The target is an enamine/imine deaminase. Its binding site combined an N-terminal loop, a helix and the loop following that helix, and the binder was a nanobody, numbered here sequentially along its chain. The binding verdicts below rest on computed structures and their evaluation, with nothing measured.

Target sequence: MSTPSDKPHIEPVQPEGWAPAKGYSNGMVSHGGRTVWVAGQIAWDEQQRLVGRGDFQAQFRQALENVRAVVEAAGGEPWHLVRLTIYVSDKRDYLADLKAIGTIYRDVLGRHFPAMALVQVADLLEEGALVEIEGTAVLPD

Starting nanobody: QVQLQESGGGLVQPGGSLRLSCAASGSISDADQMGWYRQPPGKQREWVATIYYYGSIKYADSVKGRFAISRDNAKNTVYLQMNDLKPEDTAVYYCNAVFGFDDSWGQGTQVTVSS

Computed backbone of the complex, before any changes:
Amino acid sequence: MSTPSDKPHIEPVQPEGWAPAKGYSNGMVSHGGRTVWVAGQIAWDEQQRLVGRGDFQAQFRQALENVRAVVEAAGGEPWHLVRLTIYVSDKRDYLADLKAIGTIYRDVLGRHFPAMALVQVADLLEEGALVEIEGTAVLPD
Amino acid sequence: QVQLQESGGGLVQPGGSLRLSCAASGSISDADQMGWYRQPPGKQREWVATIYYYGSIKYADSVKGRFAISRDNAKNTVYLQMNDLKPEDTAVYYCNAVFGFDDSWGQGTQVTVSS
């Protein structure tokens, strides 16, 4: 039995009166569904060969595409993402051209802004990896 | 990078109204968010209102019910209608546009509410 939803499957949330986040959501609420837990993705191709060595933007694109691919393999779409965590070895690579990063993001995931964190870490496990992205998606039933 | 220019500020008596405009040098239809911020004399800049690309609108508590944000994508302009103005609304008002993880700011327009 299907009941028309009066709530969106996934919606952003924040405390009343807070200034809005820019380029992400302070929180996401999901209303039912199946959860996809996406392991950290680095810029590997399907044979675990690093793509875009020394090229942060190429690696950012590939890592995002890998997150999308896992969500799609579970039967989902990019707009089902509720959470991304982005680990970088040098935040200056990310900050150097936020317009380019935003364009890459929109190309891969669209105008969808889940709850996100971006942090610099001392190092990433895989040599040559500049970025690692993990995520969570919630698919409708 | 979109350039933003605010206009419509000025001196107004308490209880009065002003309409601020923010003209963009390029298309604002691609902006994920458009917003207004203000900086009162001697204070930090504070958020006032935001309109999202999907049409949702949010206001700071201090202006809710008195201010209205709107956008006209064809004119590449965002507006802030300010009604029932109070002395505490005195500030430089700034327009902001967000594109992904980057934003642009205007130069600001002065609003002074005084008798």

In the starting model, the nanobody's CDR1 faced the target's Arg106 and Arg111, with its Asp32 salt-bridging both. Its framework Trp47 and CDR2 Thr50 rested on the target's Pro20. CDR3 engaged the target's Lys22 and laid its Phe101 against the helix. This design was the first baseline, and every mutation was made in the nanobody.

## Mutant 1

Asp32Gln/Thr50Leu/Tyr53Gln/Val98Tyr was predicted to strongly disfavor binding. No reliable pose emerged. Neutral glutamine cannot reproduce Asp32's salt bridges to the target's arginines, one plausible cause among four changed contact residues.

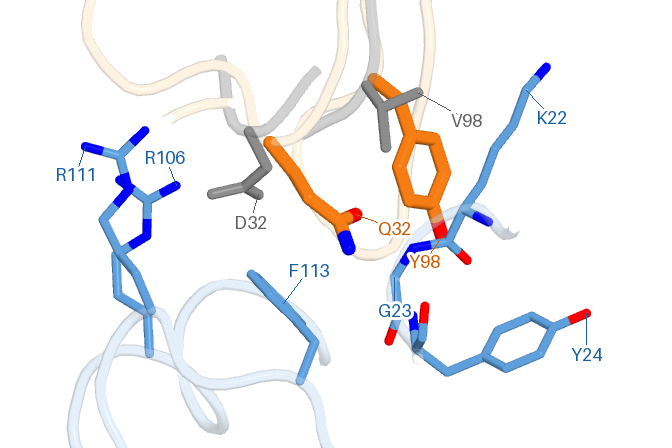
Asp32Gln and Val98Tyr overlaid on the baseline pose near the target's Lys22, Arg106 and Arg111, with old side chains gray, new ones orange and target residues blue. Throughout, dashed lines are the polar contacts of just the one model drawn; a bond that most other predictions lack is treated as absent in the text.

## Mutant 2

In a word, the prediction for Ser29Glu/Asp30Glu/Gly100Leu was worse, and by a wide margin. The complex could not be placed confidently. CDR3's Gly100 had grazed the target's Lys22, Gly23 and Phe113, where leucine may have been too bulky.

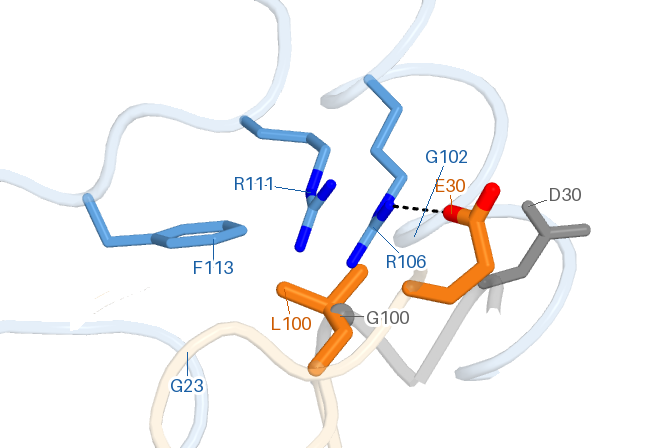
Gly100Leu and Asp30Glu near the target's Gly23, Arg106 and Phe113.

## Mutant 3

Asp32Phe/Thr50Trp/Asn96Gln/Asp102Glu was probably a worse binder, going by the prediction. Its pose was uncertain. It gave up Asp32's charge and put a large ring where the small Thr50 had met the target's Pro20, and either could have hurt.

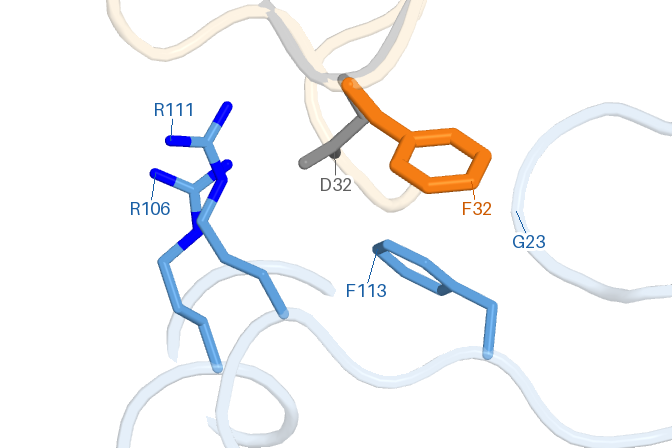
Asp32Phe overlaid on the baseline pose beside the target's Arg106, Arg111 and Phe113.

## Mutant 4

Against the baseline, Ser29Gln/Asp30Thr/Tyr53Gln/Asn96Tyr was expected to bind far more weakly. No dependable pose remained. Ser29, Asp30 and Tyr53 had all hydrogen-bonded to the target's Arg111, and Asn96 to its Lys22, so two anchors may have been disturbed at once.

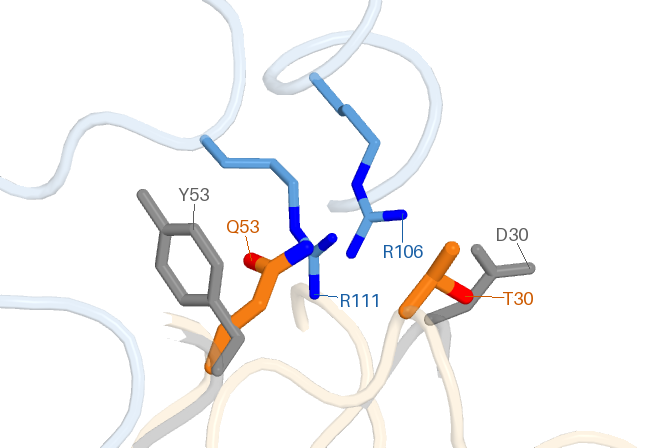
Asp30Thr and Tyr53Gln overlaid on the baseline pose near the target's Arg106 and Arg111.

## Mutant 5

Asp30Tyr/Tyr52Phe/Tyr53Leu/Asp102Thr heavily disfavored binding in the model. Its placement was unresolved. Leucine lacks the hydroxyl available to Tyr53 for bonding to the backbone of the target's Arg111, and losing two acids may have suited this basic site poorly.

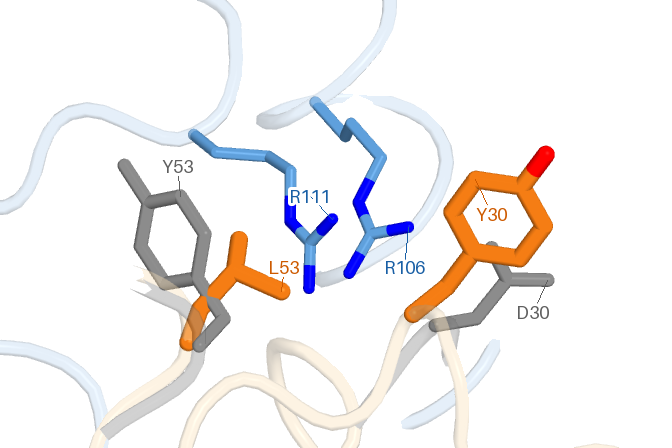
Asp30Tyr and Tyr53Leu overlaid on the baseline pose beside the target's Arg106 and Arg111.

## Mutant 6

The computed verdict on Ala31Phe/Asp32Ser/Tyr53Lys was much worse. Again the pose was unreliable. Removing an acid and adding a lysine beside the target's Arg111 probably worked against charge complementarity.

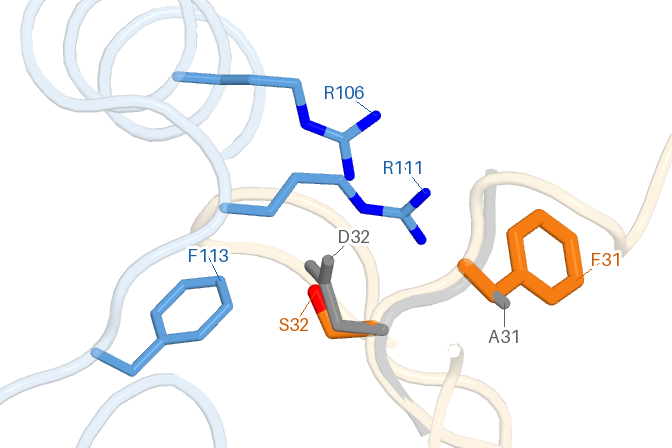
Asp32Ser and Ala31Phe overlaid on the baseline pose near the target's Arg111 and Phe113.

## Mutant 7

Lys58Tyr/Gly100Ala/Asp103Glu was predicted to be a better binder. Where Gly100 had made only glancing contact, alanine packed against the target's Gly102, Arg106 and Phe113, suggesting room for a methyl group. Glu103 kept the salt bridge to the target's Lys22, which also gained contacts from the nanobody's Gln33 and Tyr37. Tyr58 brushed the target's Pro20, where lysine had made no steady contact, and Tyr52 settled against that proline too. All three mutations entered the baseline, their separate contributions unknown.

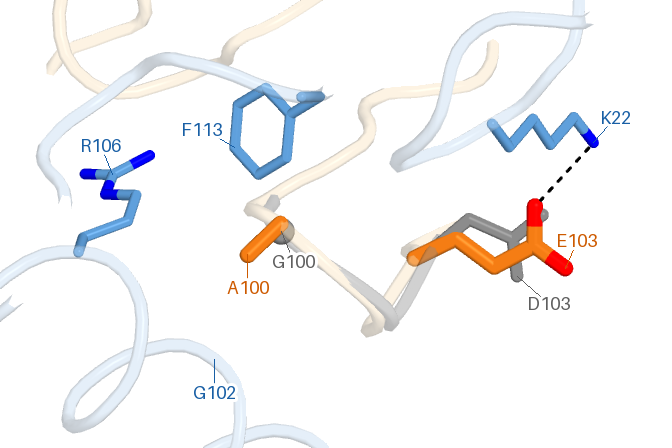
Gly100Ala and Asp103Glu with the target's Lys22, Gly102, Arg106 and Phe113.

## Mutant 8

Compared with the new baseline, Asp30Leu/Asp32Ser/Tyr52Val/Phe101Leu was modelled as binding far more weakly. No convincing pose was found. Two CDR1 acids were gone, as was the ring that had spanned the target's Gly23, Ile101, Gly102, Tyr105 and Met116.

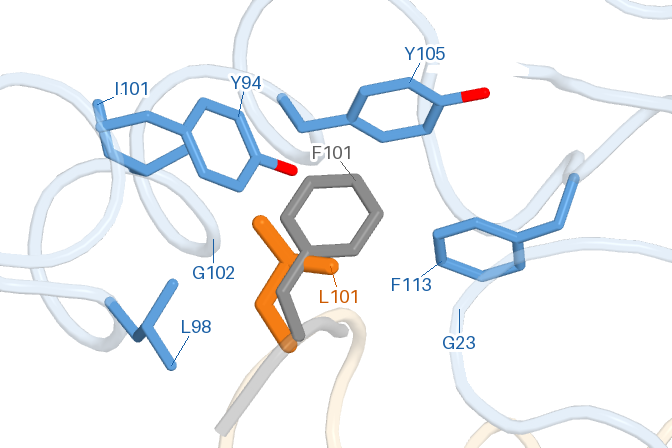
Phe101Leu among the target's Gly23, Ile101, Gly102 and Tyr105.

## Mutant 9

Asp30Glu/Tyr53Val/Asn96Ser/Glu103Asp was predicted to disfavor binding. Glu30 added a salt bridge to the target's Arg106, and Asp103 still paired with its Lys22. However, Val53 lost the hydrogen bond to the target's Arg111 backbone, and the nanobody's Gln33 stopped packing on Lys22. The losses apparently outweighed the extra ion pair.

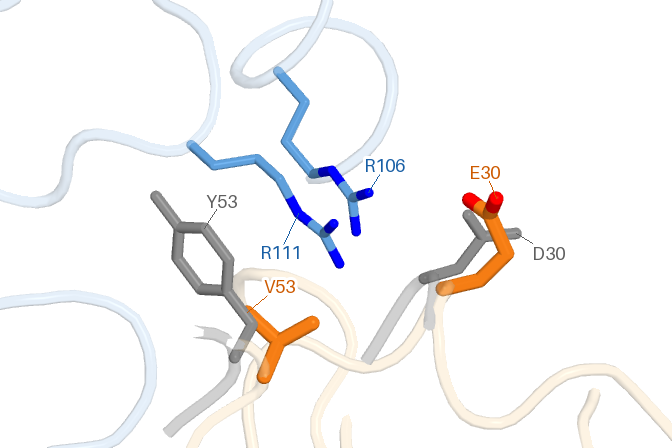
Asp30Glu and Tyr53Val beside the target's Arg106 and Arg111.

## Mutant 10

Summed up, the forecast for Ser29Met/Thr50Asn/Tyr53Val/Phe101Asn was far worse. The model could not settle on a pose. Small, polar asparagine was likely a poor substitute for Phe101 against the target's helix, though three other contact residues changed too.

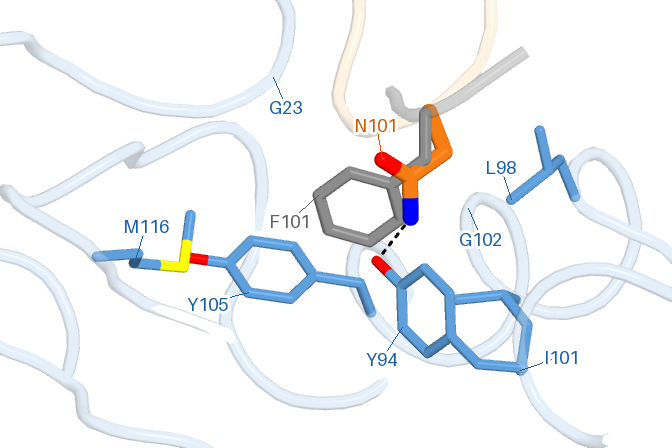
Phe101Asn near the target's Ile101, Tyr105 and Met116.

## Mutant 11

Ala31Leu/Met34Val/Tyr52Leu/Ser56Lys was probably a better binder, by computation. The mutated residues' own contacts did not explain this. Leu31 kept its backbone hydrogen bond to the target's Arg111, Leu52 lost contact with its Pro20, and Val34 and Lys56 made no steady contact.

The gains lay elsewhere, perhaps through loop adjustment. The nanobody's Asp30 salt-bridged the target's Arg106, and its Phe99 packed against the target's Lys99 and Gly102, although its Gln33 lost a hydrogen bond to the target's Ala21. All four mutations joined the baseline.

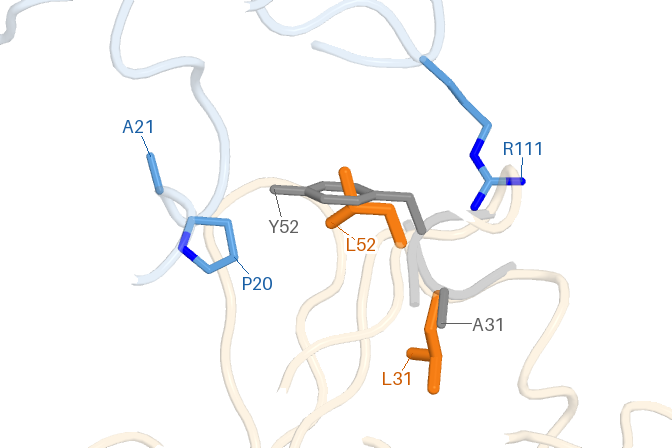
Ala31Leu and Tyr52Leu with the target's Pro20, Ala21 and Arg111.

## Mutant 12

Set against that baseline, Asp32Glu/Phe101Asn/Asp102Asn was expected to bind much more weakly. Its pose was indeterminate. Glu32 preserved the charge, so suspicion fell more on losing the Phe101 ring, or the acid that had lain against the target's Leu98 and Lys99.

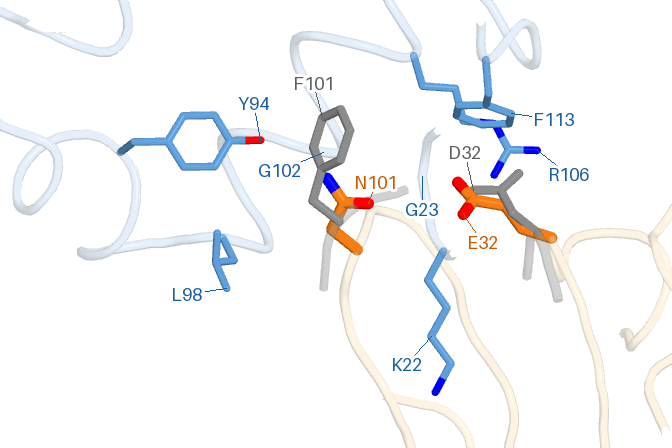
Phe101Asn and Asp32Glu near the target's Leu98, Gly102 and Arg106.

## Mutant 13

Leu31Arg/Tyr53Arg/Phe99Val sharply disfavored predicted binding. No trustworthy pose resulted. Two arginines replaced residues that had bonded to the target's Arg111, making repulsion plausible, while valine shrank a side chain that had lain along the target's helix.

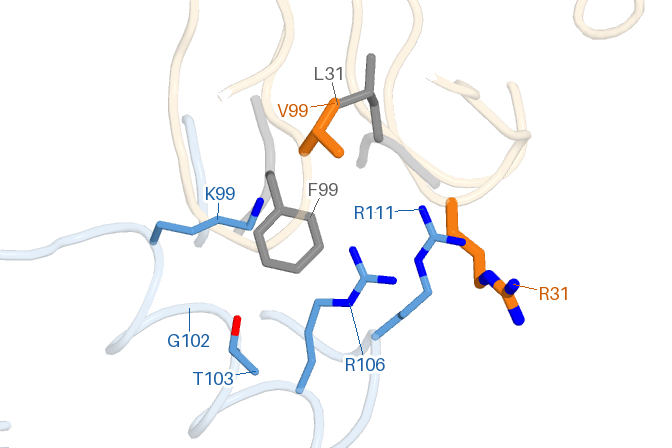
Phe99Val and Leu31Arg overlaid on the baseline pose near the target's Lys99, Arg106 and Arg111.

## Mutant 14

The model's word on Leu31Tyr/Phe101Tyr/Glu103Tyr was worse, markedly so. Tyr31 kept its backbone bond, and Tyr101 even added a hydrogen bond to the target's Gly23 backbone. But Tyr103 only packed on the target's Lys22, without a salt bridge, and the nanobody's Asp30 lost its bridge to the target's Arg106. The added aromatic contact seemingly could not replace these charge pairs.

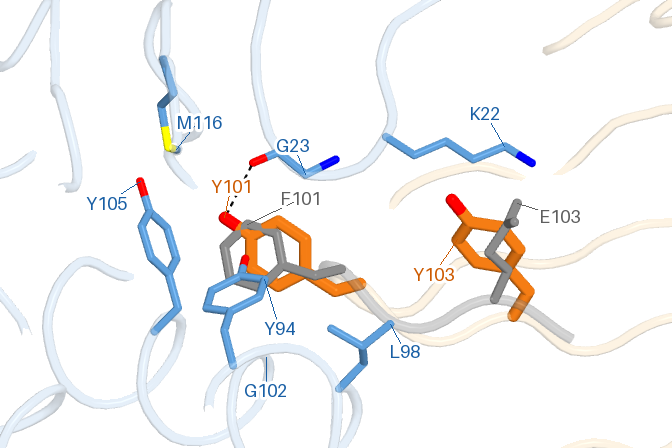
Phe101Tyr and Glu103Tyr with the target's Lys22, Gly23 and Tyr105.

## Mutant 15

Asp32Pro/Phe99Met/Ala100Val was computed to be a much poorer binder. It lacked a credible pose. Proline removed the acid facing the target's arginines and may have distorted CDR1, while branched valine may have overfilled the space that Ala100 occupied.

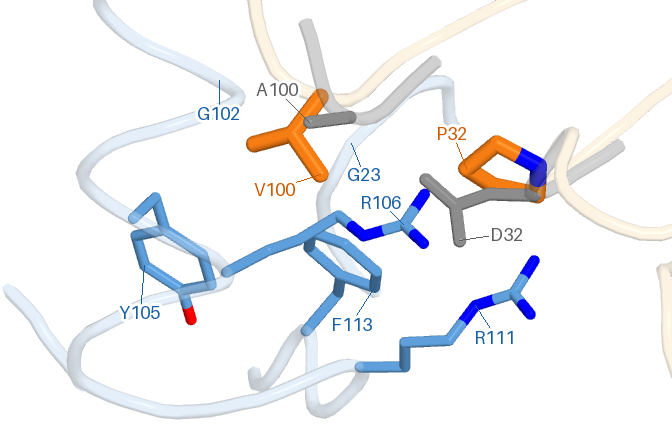
Ala100Val and Asp32Pro overlaid on the baseline pose near the target's Gly102, Arg106 and Phe113.

## Mutant 16

Relative to the baseline, Leu31Ala/Tyr58Lys/Ala100Gly/Glu103Asp was predicted to bind more weakly. These four reversions shifted the pose. Ala31 and Lys58 had no steady contacts, Gly100 lost the packing alanine had provided, and Asp103 paired with the target's Arg106 instead of its Lys22. This supported the reverted residues' value as a group.

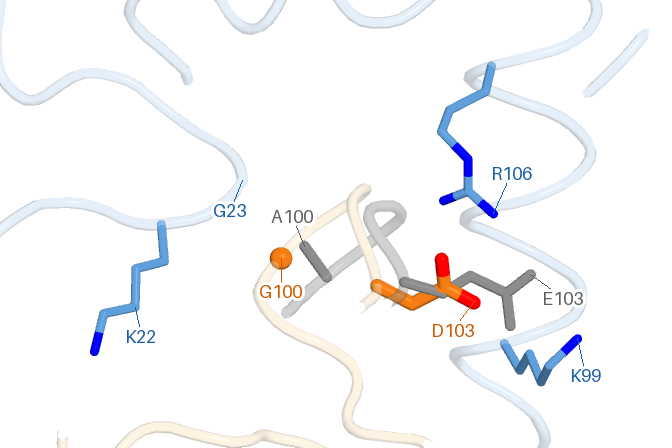
Ala100Gly and Glu103Asp near the target's Lys22 and Arg106, with the baseline overlaid on the new pose.

## Mutant 17

Ser29Asp/Val98Pro/Phe101Val/Asp102Met strongly disfavored modelled binding. The pose was not established. Valine probably could not cover Phe101's patch, and proline in place of Val98, which had touched the target's Lys22, may have bent CDR3.

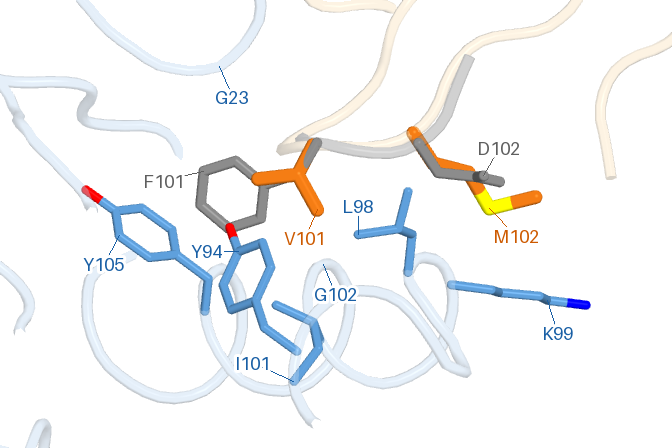
Phe101Val and Asp102Met near the target's Leu98, Lys99 and Tyr105.

## Mutant 18

In a word, the prediction for Asp32Glu/Tyr58Phe/Tyr59Ala/Phe99Val was neutral. Glu32 kept both salt bridges to the target's arginines, Phe58 still packed on its Pro20, and position 59 remained without steady contact. Val99 gave up most of its helix packing, and the nanobody lost Asp30's salt bridge and Tyr53's hydrogen bond, while its Phe101 reached the target's Phe113. Asp32Glu and Phe99Val were thus tolerable here, pointing toward their companions in mutants 12 and 13. The baseline stayed.

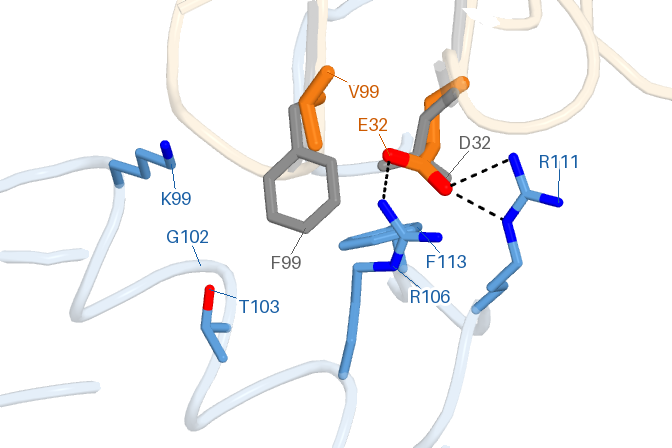
Asp32Glu and Phe99Val with the target's Lys99, Arg106, Arg111 and Phe113.

## What the predictions favored

The best design was mutant 11, carrying Ala31Leu/Met34Val/Tyr52Leu/Ser56Lys/Lys58Tyr/Gly100Ala/Asp103Glu. It was predicted to bind far better than the start, with a moderately confident interface.

Final nanobody: QVQLQESGGGLVQPGGSLRLSCAASGSISDLDQVGWYRQPPGKQREWVATILYYGKIYYADSVKGRFAISRDNAKNTVYLQMNDLKPEDTAVYYCNAVFAFDESWGQGTQVTVSS

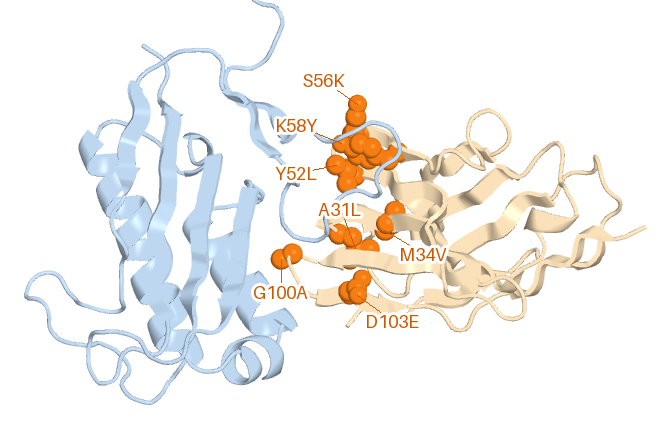
The final complex, with the target pale blue, the nanobody pale orange and the side chains changed from the start as orange spheres.

Because no mutation was tested alone, these preferences are inferences. The predictions favored an acid at nanobody position 32 facing the target's Arg106 and Arg111, supported by CDR1 backbone hydrogen bonds and Tyr53. They also favored an acid at nanobody position 103 for the target's Lys22, with glutamate in the best design.

Against the target's helix, the nanobody fared best with phenylalanine at 101 and a small alanine at 100, while 99 was more forgiving. Around the target's Pro20, it used Trp47, Thr50 and an aromatic ring at 58.

The changes to avoid were neutralizing nanobody position 32 or 103, adding positive charge near the target's arginines, enlarging position 100 beyond alanine, and replacing Tyr53 or Phe101. Every mutant containing one of these was predicted to bind more weakly.